The target is a lipoate–protein ligase from Halodesulfurarchaeum formicicum, or possibly one domain of it. The site spans two kinds of surface: strands carrying both polar and small nonpolar side chains, and a neighbouring helix rich in charged ones. The binder is an antibody Fv, numbered sequentially along each chain. All structures and binding effects described here are computed, and none has been measured.

Target sequence: MQATESVKVPDGKLVRVAVTFEESIEDVQITGDFFLQPPEARSDLEAAIEGQPADISVADLAAEIAAVDAECIGFEASDLAQATVEAIR

Starting design: VH: QVQLVQSGPEVKKPGASVKVSCKASGYFFENYGISWVRQAPGQGLEWLGWIIPGSGKTNYAQKFQGRVTMTTDTSTSTASMELRSLRSDDTAVYYCARDKNVFYDESDYYSRFYLDPWGQGTLVTVSS VL: DIQMTQSPVSLSASVGDRVTITCRASQSISNYLNWYQQKPGRAPKLLIYYANRLKTGGPSRFSGRGSETEFSLTISSLQPEDFATYYCQQSNSLPSTFGQGTKLEIK

Co-folded model of the target and the binder:
Amino acid sequence: MQATESVKVPDGKLVRVAVTFEESIEDVQITGDFFLQPPEARSDLEAAIEGQPADISVADLAAEIAAVDAECIGFEASDLAQATVEAIR
Amino acid sequence: QVQLVQSGPEVKKPGASVKVSCKASGYFFENYGISWVRQAPGQGLEWLGWIIPGSGKTNYAQKFQGRVTMTTDTSTSTASMELRSLRSDDTAVYYCARDKNVFYDESDYYSRFYLDPWGQGTLVTVSS
Amino acid sequence: DIQMTQSPVSLSASVGDRVTITCRASQSISNYLNWYQQKPGRAPKLLIYYANRLKTGGPSRFSGRGSETEFSLTISSLQPEDFATYYCQQSNSLPSTFGQGTKLEIK
Repeated sequence: MQATESVKVPDGKLVRVAVTFEESIEDVQITGDFFLQPPEARSDLEAAIEGQPADISVADLAAEIAAVDAECIGFEASDLAQATVEAIR
Repeated sequence: QVQLVQSGPEVKKPGASVKVSCKASGYFFENYGISWVRQAPGQGLEWLGWIIPGSGKTNYAQKFQGRVTMTTDTSTSTASMELRSLRSDDTAVYYCARDKNVFYDESDYYSRFYLDPWGQGTLVTVSS
Repeated sequence: DIQMTQSPVSLSASVGDRVTITCRASQSISNYLNWYQQKPGRAPKLLIYYANRLKTGGPSRFSGRGSETEFSLTISSLQPEDFATYYCQQSNSLPSTFGQGTKLEIK
């Protein structure tokens, strides 16, 4: 299964996810006009989502994303989690 | 799971051509480049080039320019590499690998990649 | 083309040893250096990307450091499954190029 979803964060940035999933999330690509510090942490955010159950809750996924050592500018961990869960839905 | 599965081994004579295929699954095929890398028996790794599935853009290492053609078919999520005018020193295992990059959105850079995952490899033997 | 030189070419070490493998670039490659592990008869596997970033799920005993022209891969406590050949790869400039490899043998 493959799906994409976008969220425009109020007063923030566009976050887009491309998700490939079956029982678990196999691959995630995060794009958008946000900023990350450091920029390489995009791969860490993607890795935090990959391998999670496809039926993971927004709250549980947000906790996994929030544990990544990265400064996300233009979105919160819950925004990314919501976009991901909505893409799978 | 993300995986690349390659076509079977080939035996060729000098002067012939070979085409190796690589079928991708588990990710958006058109969102990532595909590199081809070879390894002669008992030797190290040598990058041949990459192809970007969406645009069809290629970059071939100068050593292979004129002898190699890389293509993709997005409807089957398949990358192919053809090497022409084979010589005995082209005997090698040929790998496809997915190019990953954290900068692909911002600058369209197709260097700065790392390779993950790799296909299982395809042995091409060139002998008379 | 950017030449990548690994040292040593081979080494033997005991389980539990700390092992360091080096990779030198012929010109600056910033931090765009990757490390791969290859076991006999298998495809290479990504260990570290961009000099010091361990692939998720990789063993924490592996670490990378360096920038510009000098890089190293360290295994803090060698395990039997670490018997392999290790390759560095620069991806700062096309064509991408690999070091010649370092074969690690367990005593």

At the start, the heavy chain's CDR-H1 loop lies against the target's strands, around Q2, A18 and Q29. CDR-H3 reaches from target D27 across to R42 in the helix, and the light chain meets that helix from E40 to A47.

## Trial 1: Light-chain Y49K, R53K and T56H

With framework Y49K and CDR-L2 mutations R53K and T56H, predicted affinity falls sharply. Light-chain Y49 hydrogen-bonds to target S43 and D44, R53 forms a salt bridge with D44, and T56 rests against A47. Lysines might seem to suit this acidic helix, but the variant cannot be placed reliably, so its contacts are unknown.

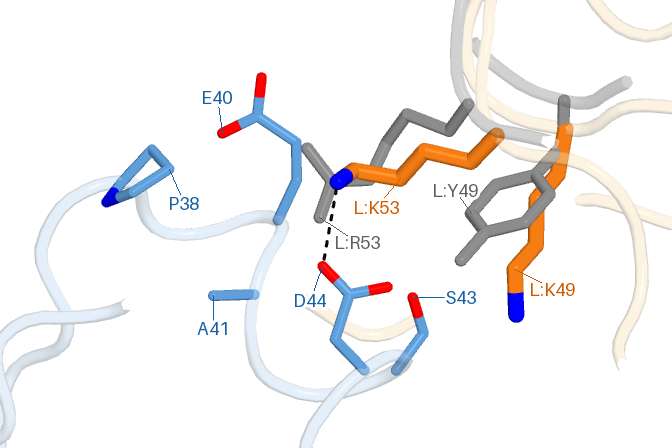
Light-chain R53K and Y49K near target E40, S43 and D44, with old side chains gray, new ones orange and target residues blue. The close-ups each come from a single predicted structure, whose polar contacts are dashed; the text follows the consensus of the predictions, so the two can differ.

## Trial 2: Heavy-chain G26T, light-chain N31H and T56D

Combining G26T in CDR-H1, N31H in CDR-L1 and T56D in CDR-L2 makes predicted binding much weaker. Heavy-chain G26 only grazes target T20, E26 and D27, while light-chain N31 brushes E40. The new aspartate could be unwelcome beside an acidic helix, but no dependable pose emerges to test that idea.

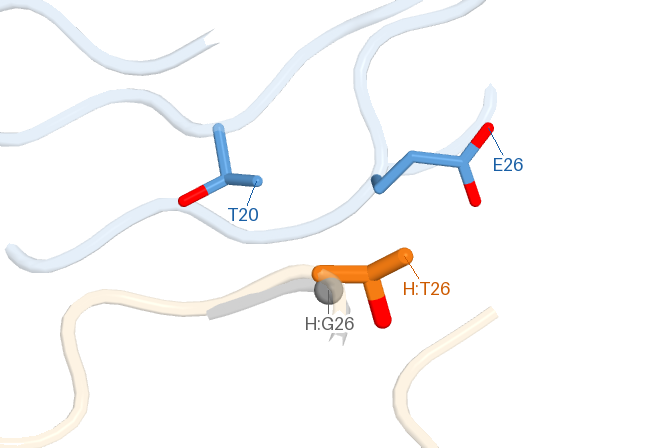
Heavy-chain G26T beside target T20 and E26.

## Trial 3: Heavy-chain F28Y, R98H and Y114S

F28Y in CDR-H1 joins R98H and Y114S in CDR-H3, and predicted affinity drops steeply. Heavy-chain F28 covers target Q2, A3, T4, A18 and V19, R98 pairs with D27, and Y114 skims S43. The variant's placement is uncertain, though a shorter, mostly neutral histidine would be unlikely to preserve the salt bridge.

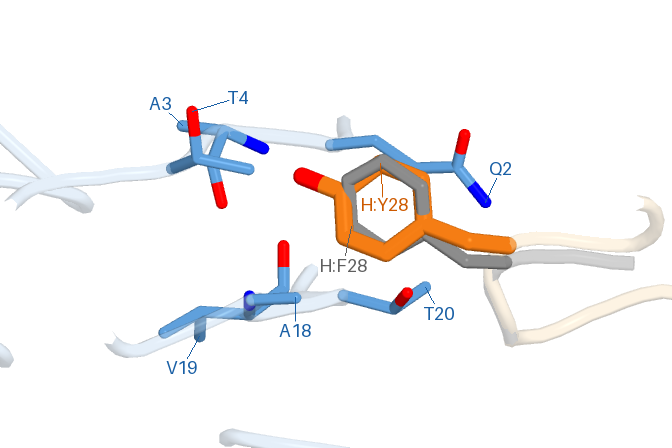
Heavy-chain F28Y, laid onto the earlier pose, with target Q2, A3, T4, A18 and V19.

## Trial 4: Heavy-chain Y32D and Y104H

Y32D in CDR-H1 and Y104H in CDR-H3 give stronger predicted binding. Heavy-chain D32 hydrogen-bonds to target Q29, where the tyrosine bonded to D27. H104 leaves the tyrosine's spot on target Q29 and T31, hydrogen-bonding to the backbone of G32 and F34 and touching R42.

Heavy-chain G26 and F28 gain backbone hydrogen bonds to target T20 and Q29, although heavy-chain N31 loses its bonds to Q29. The smaller side chains may let the loops settle more closely. Both mutations carry forward.

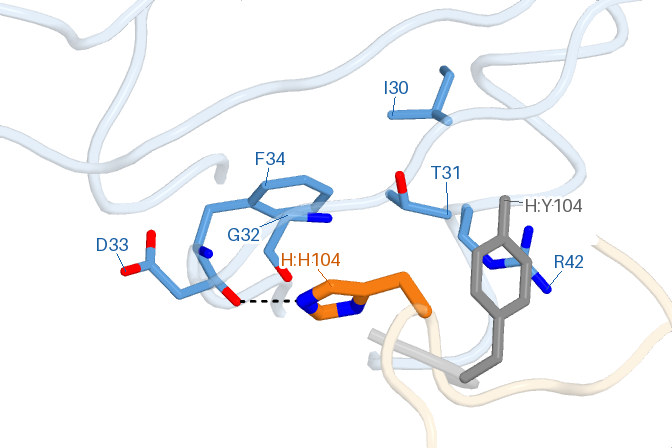
Heavy-chain Y104H near target T31, G32, F34 and R42, with the old binder laid onto the new pose.

## Trial 5: Light-chain Y49F, Y50F and R53G

Framework Y49F, with Y50F and R53G in CDR-L2, leaves predicted binding far weaker than in the best design so far. The phenylalanines still lie against target S43 and E40, but target D44 loses both the hydrogen bond from Y49 and the salt bridge from R53. Leaving that carboxylate without these partners is a plausible cost. Heavy-chain H104 also loses its hydrogen bonds to the target backbone.

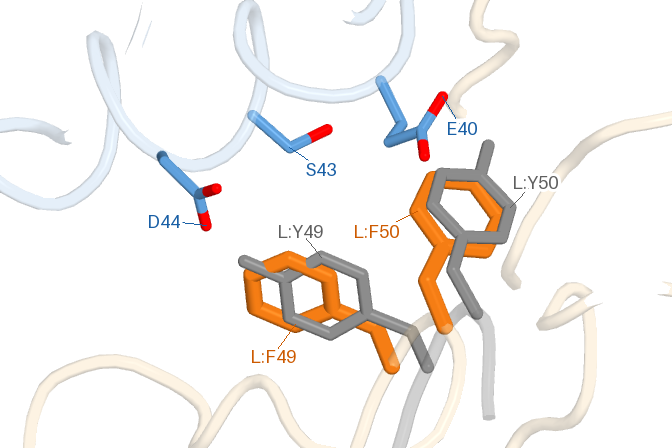
Light-chain Y49F and Y50F facing target E40, S43 and D44.

## Trial 6: Heavy-chain F103M, light-chain Y49K and R53K

Predicted affinity rises when F103M in CDR-H3 accompanies light-chain Y49K and R53K. K53 keeps the salt bridge to target D44 and also nestles against it. K49 gives up the tyrosine's bond to D44 and only brushes S43, while heavy-chain M103 loses a backbone hydrogen bond to target R42.

These contacts hardly explain the gain, though extra positive charge may suit the acidic helix. The same lysines appeared in trial 1, so their companions or the background evidently matter. All three mutations are kept.

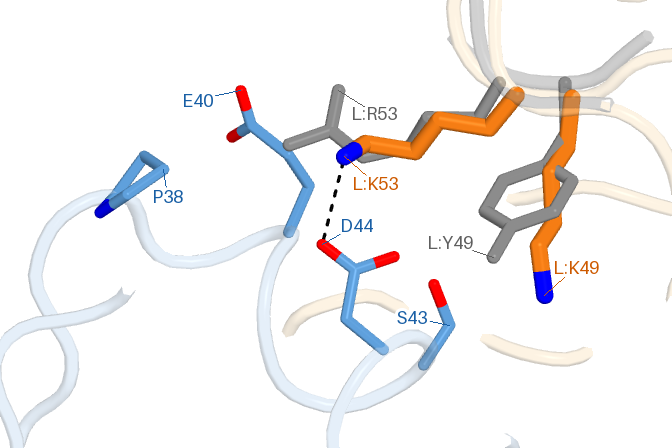
Light-chain R53K and Y49K alongside target E40, S43 and D44.

## Trial 7: Heavy-chain F28L and Y114W

Pairing F28L with Y114W weakens predicted binding. Heavy-chain L28 retains contact with target A18 and the backbone bond to Q29, but no longer reaches Q2, A3 or T4. W114 makes less contact with target S43 than the tyrosine did. Leucine is hydrophobic too, yet it seems unable to cover the strands as a flat ring does.

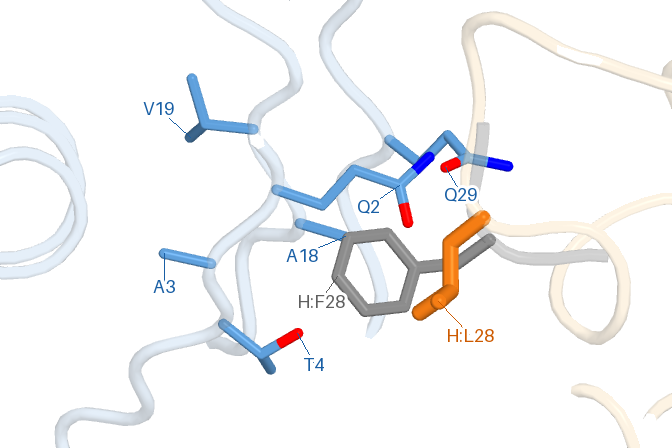
Heavy-chain F28L with target Q2, A3, T4, A18 and Q29.

## Trial 8: Heavy-chain G33A, V102L and H104Y

G33A in CDR-H1 comes with V102L and H104Y in CDR-H3, and predicted affinity falls. Position 33 has no lasting target contact either way, and L102 meets target P39 and E40 as valine did. The restored tyrosine only grazes target G32 and R42, whereas histidine lay against T31, F34 and R42. Light-chain Y32 also loses its hold on target E40, so the cost may be spread out.

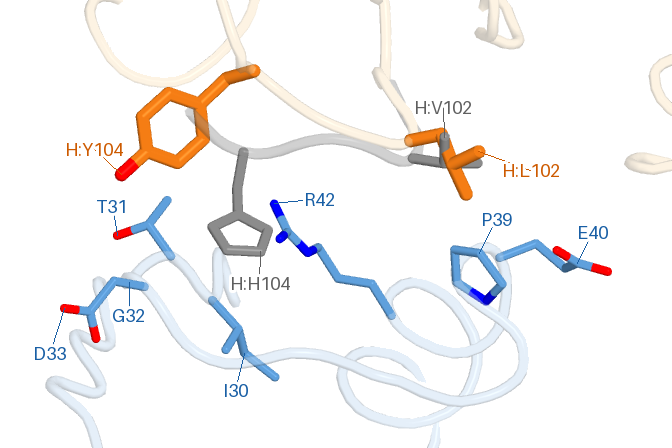
Heavy-chain H104Y and V102L near target T31, G32, P39, E40 and R42.

## Trial 9: Heavy-chain F28N and D32L, light-chain Y50W

Predicted binding is much weaker with F28N, D32L and Y50W, and the model finds no trustworthy pose. Asparagine lacks the broad face that heavy-chain F28 lays on the strands, and leucine's side chain cannot hydrogen-bond to target Q29. Tryptophan also adds bulk beside target E40. Any of these could contribute.

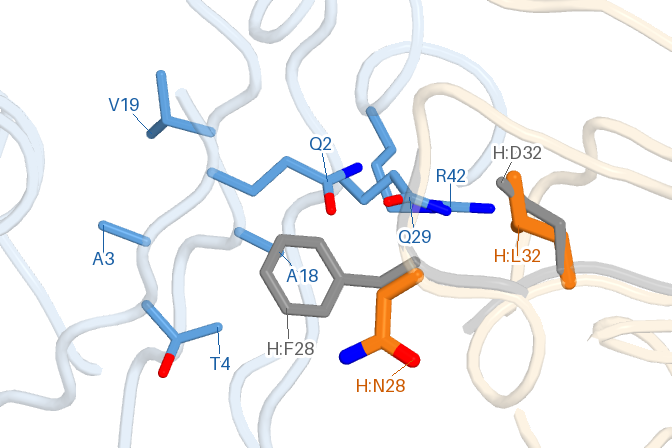
Heavy-chain F28N and D32L, laid onto the earlier pose, with target Q2, T4, A18 and Q29.

## Trial 10: Heavy-chain R98K, light-chain N31R

R98K and N31R bring a large fall in predicted affinity. Light-chain R31 turns a hydrogen bond with target E40 into a salt bridge, but heavy-chain K98 loses the bridge to D27 and finds no other steady partner. Matching the charge appears insufficient here, perhaps because the interaction needs arginine's reach and forked tip.

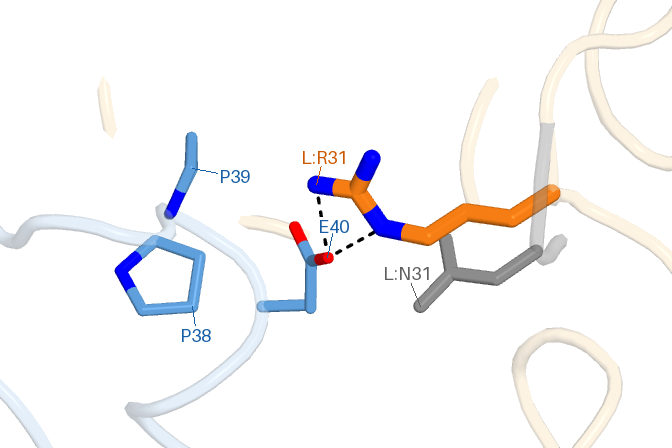
Light-chain N31R beside target P38, P39 and E40.

## Trial 11: Heavy-chain G26Q and Y27V

After G26Q and Y27V in CDR-H1, predicted binding is far weaker. Q26 touches target Q2 and hydrogen-bonds to T20 and D27, while V27 trades the tyrosine's contact with Q29 for a backbone bond to Q2. The pose shifts, and heavy-chain F28 leaves target Q2, A3 and T4. The new bonds probably cannot repay that loss.

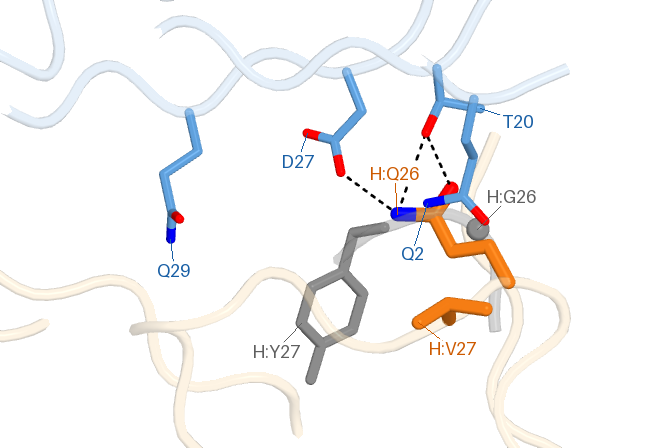
Heavy-chain G26Q and Y27V among target Q2, T20, D27 and Q29.

## Trial 12: Heavy-chain F28N, light-chain N31K and Y50K

This time F28N comes with N31K and Y50K, and predicted affinity plunges. Both lysines replace residues contacting target E40, which looks sensible by charge. However, the mutations also remove the rings lying against E40 and the strands. The resulting pose is too uncertain to show which matters.

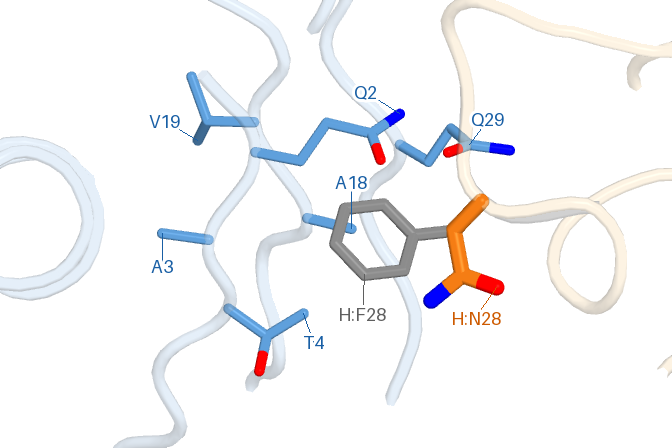
Heavy-chain F28N, laid onto the earlier pose, with target Q2, A3, T4 and A18.

## Trial 13: Heavy-chain F28R, V102D and H104I

The set F28R, V102D and H104I greatly weakens predicted binding, leaving no reliable placement. Arginine puts a charge on the uncharged patch that heavy-chain F28 covered, and aspartate replaces a valine touching target P39 and E40, where repulsion seems likely. Isoleucine removes the polar ring next to target R42.

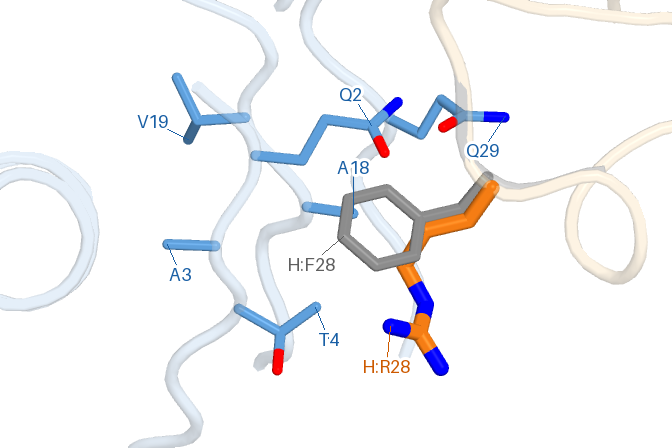
Heavy-chain F28R, laid onto the earlier pose, with target Q2, T4, A18 and V19.

## Trial 14: Heavy-chain D32M and H104N

With D32M and H104N, predicted affinity falls a long way. Heavy-chain M32 touches target Q29 but cannot reproduce the aspartate's hydrogen bond. N104 bonds to the backbone of target G32 and F34, while giving up histidine's snug contact with T31, F34 and R42. Those backbone bonds evidently do not suffice, and the lost bond to Q29 may be part of the cost.

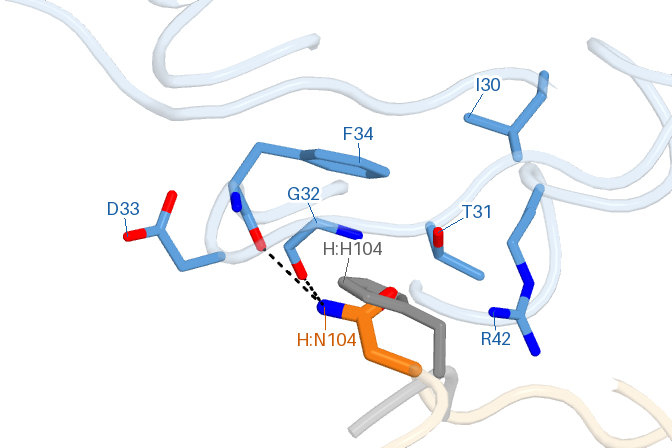
Heavy-chain H104N near target T31, G32, F34 and R42.

## Trial 15: Heavy-chain F28L, D32S and H104W

Together, F28L, D32S and H104W yield much weaker predicted binding. Heavy-chain S32 preserves the hydrogen bond to target Q29, but L28 again misses Q2, A3 and T4. W104 leans on target R42 without histidine's contacts to T31 and F34. Reduced packing in both loops is a reasonable explanation.

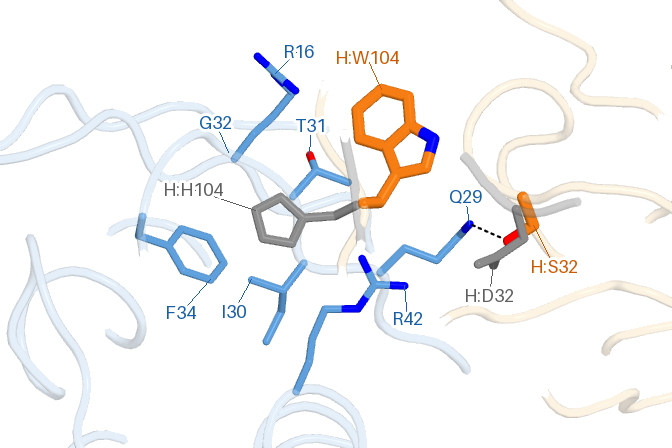
Heavy-chain H104W and D32S with target Q29, T31, F34 and R42.

## Trial 16: Heavy-chain G26N, N31L and H104S

G26N and N31L in CDR-H1, along with H104S, raise predicted affinity. N26 keeps the backbone hydrogen bond to target T20, and L31 lies against Q29 as asparagine did. S104 only skims target I30, T31 and R42. The contacts offer no clear explanation, although leucine may offer a better packing surface or serine may ease crowding. All three carry forward.

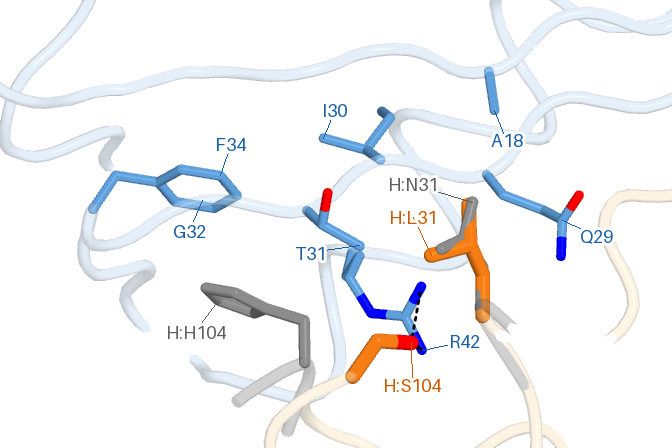
Heavy-chain H104S and N31L near target Q29, I30, T31 and R42.

## Trial 17: Heavy-chain Y27K and F28W, light-chain Y50F

Y27K, F28W and Y50F send predicted affinity sharply down. Lysine removes the ring resting on target Q29, tryptophan enlarges the one over the strands, and phenylalanine drops a hydroxyl near E40. The variant's position cannot be established, so a poor fit for the larger ring remains only one possibility.

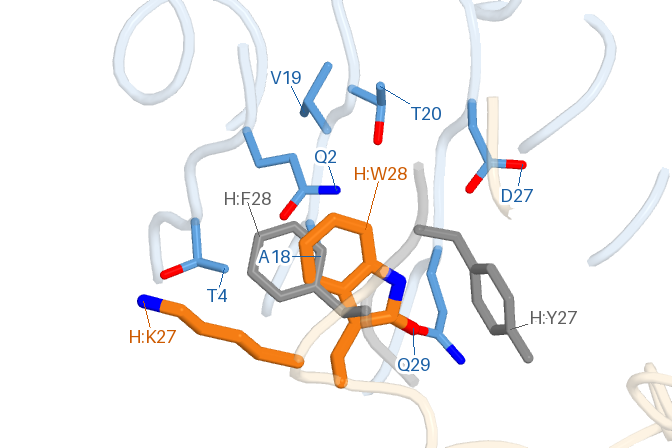
Heavy-chain F28W and Y27K with target Q2, T4, A18, D27 and Q29.

## The final design and what the target wants

The best design overall comes from trial 16, with far stronger predicted binding than the start and a confidently modelled interface. It carries heavy-chain G26N, N31L, Y32D, F103M and Y104S, plus light-chain Y49K and R53K.

Final design: VH: QVQLVQSGPEVKKPGASVKVSCKASNYFFELDGISWVRQAPGQGLEWLGWIIPGSGKTNYAQKFQGRVTMTTDTSTSTASMELRSLRSDDTAVYYCARDKNVMSDESDYYSRFYLDPWGQGTLVTVSS VL: DIQMTQSPVSLSASVGDRVTITCRASQSISNYLNWYQQKPGRAPKLLIKYANKLKTGGPSRFSGRGSETEFSLTISSLQPEDFATYYCQQSNSLPSTFGQGTKLEIK

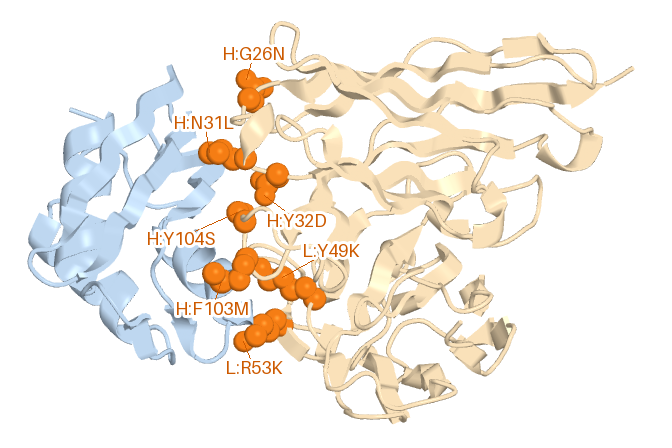
The final complex, with the target pale blue, the binder pale orange and side chains that differ from the start as orange spheres.

Every trial combines mutations, so preferences at single positions are inferences. On the strands, the predictions favor phenylalanine at heavy-chain 28, covering target Q2, A3, T4 and A18, and arginine at heavy-chain 98, paired with D27. Every variant replacing either fares worse. Target Q29 is served by packing from heavy-chain Y27 and L31 and a hydrogen bond from D32. Heavy-chain 104 does well as histidine or serine, with no simple size rule.

On the helix, the predictions favor positive or hydrogen-bonding partners: light-chain K53 for target D44, K49 for S43, N31 and Y32 for E40, and heavy-chain K100 for E46. Light-chain Y50 adds an aromatic face against E40, and heavy-chain V102 a nonpolar one against P39 and E40.

The predictions argue against leaving target D27 or D44 unpaired, placing an acid beside E40, or gaining polar contacts at the price of dislodging heavy-chain F28.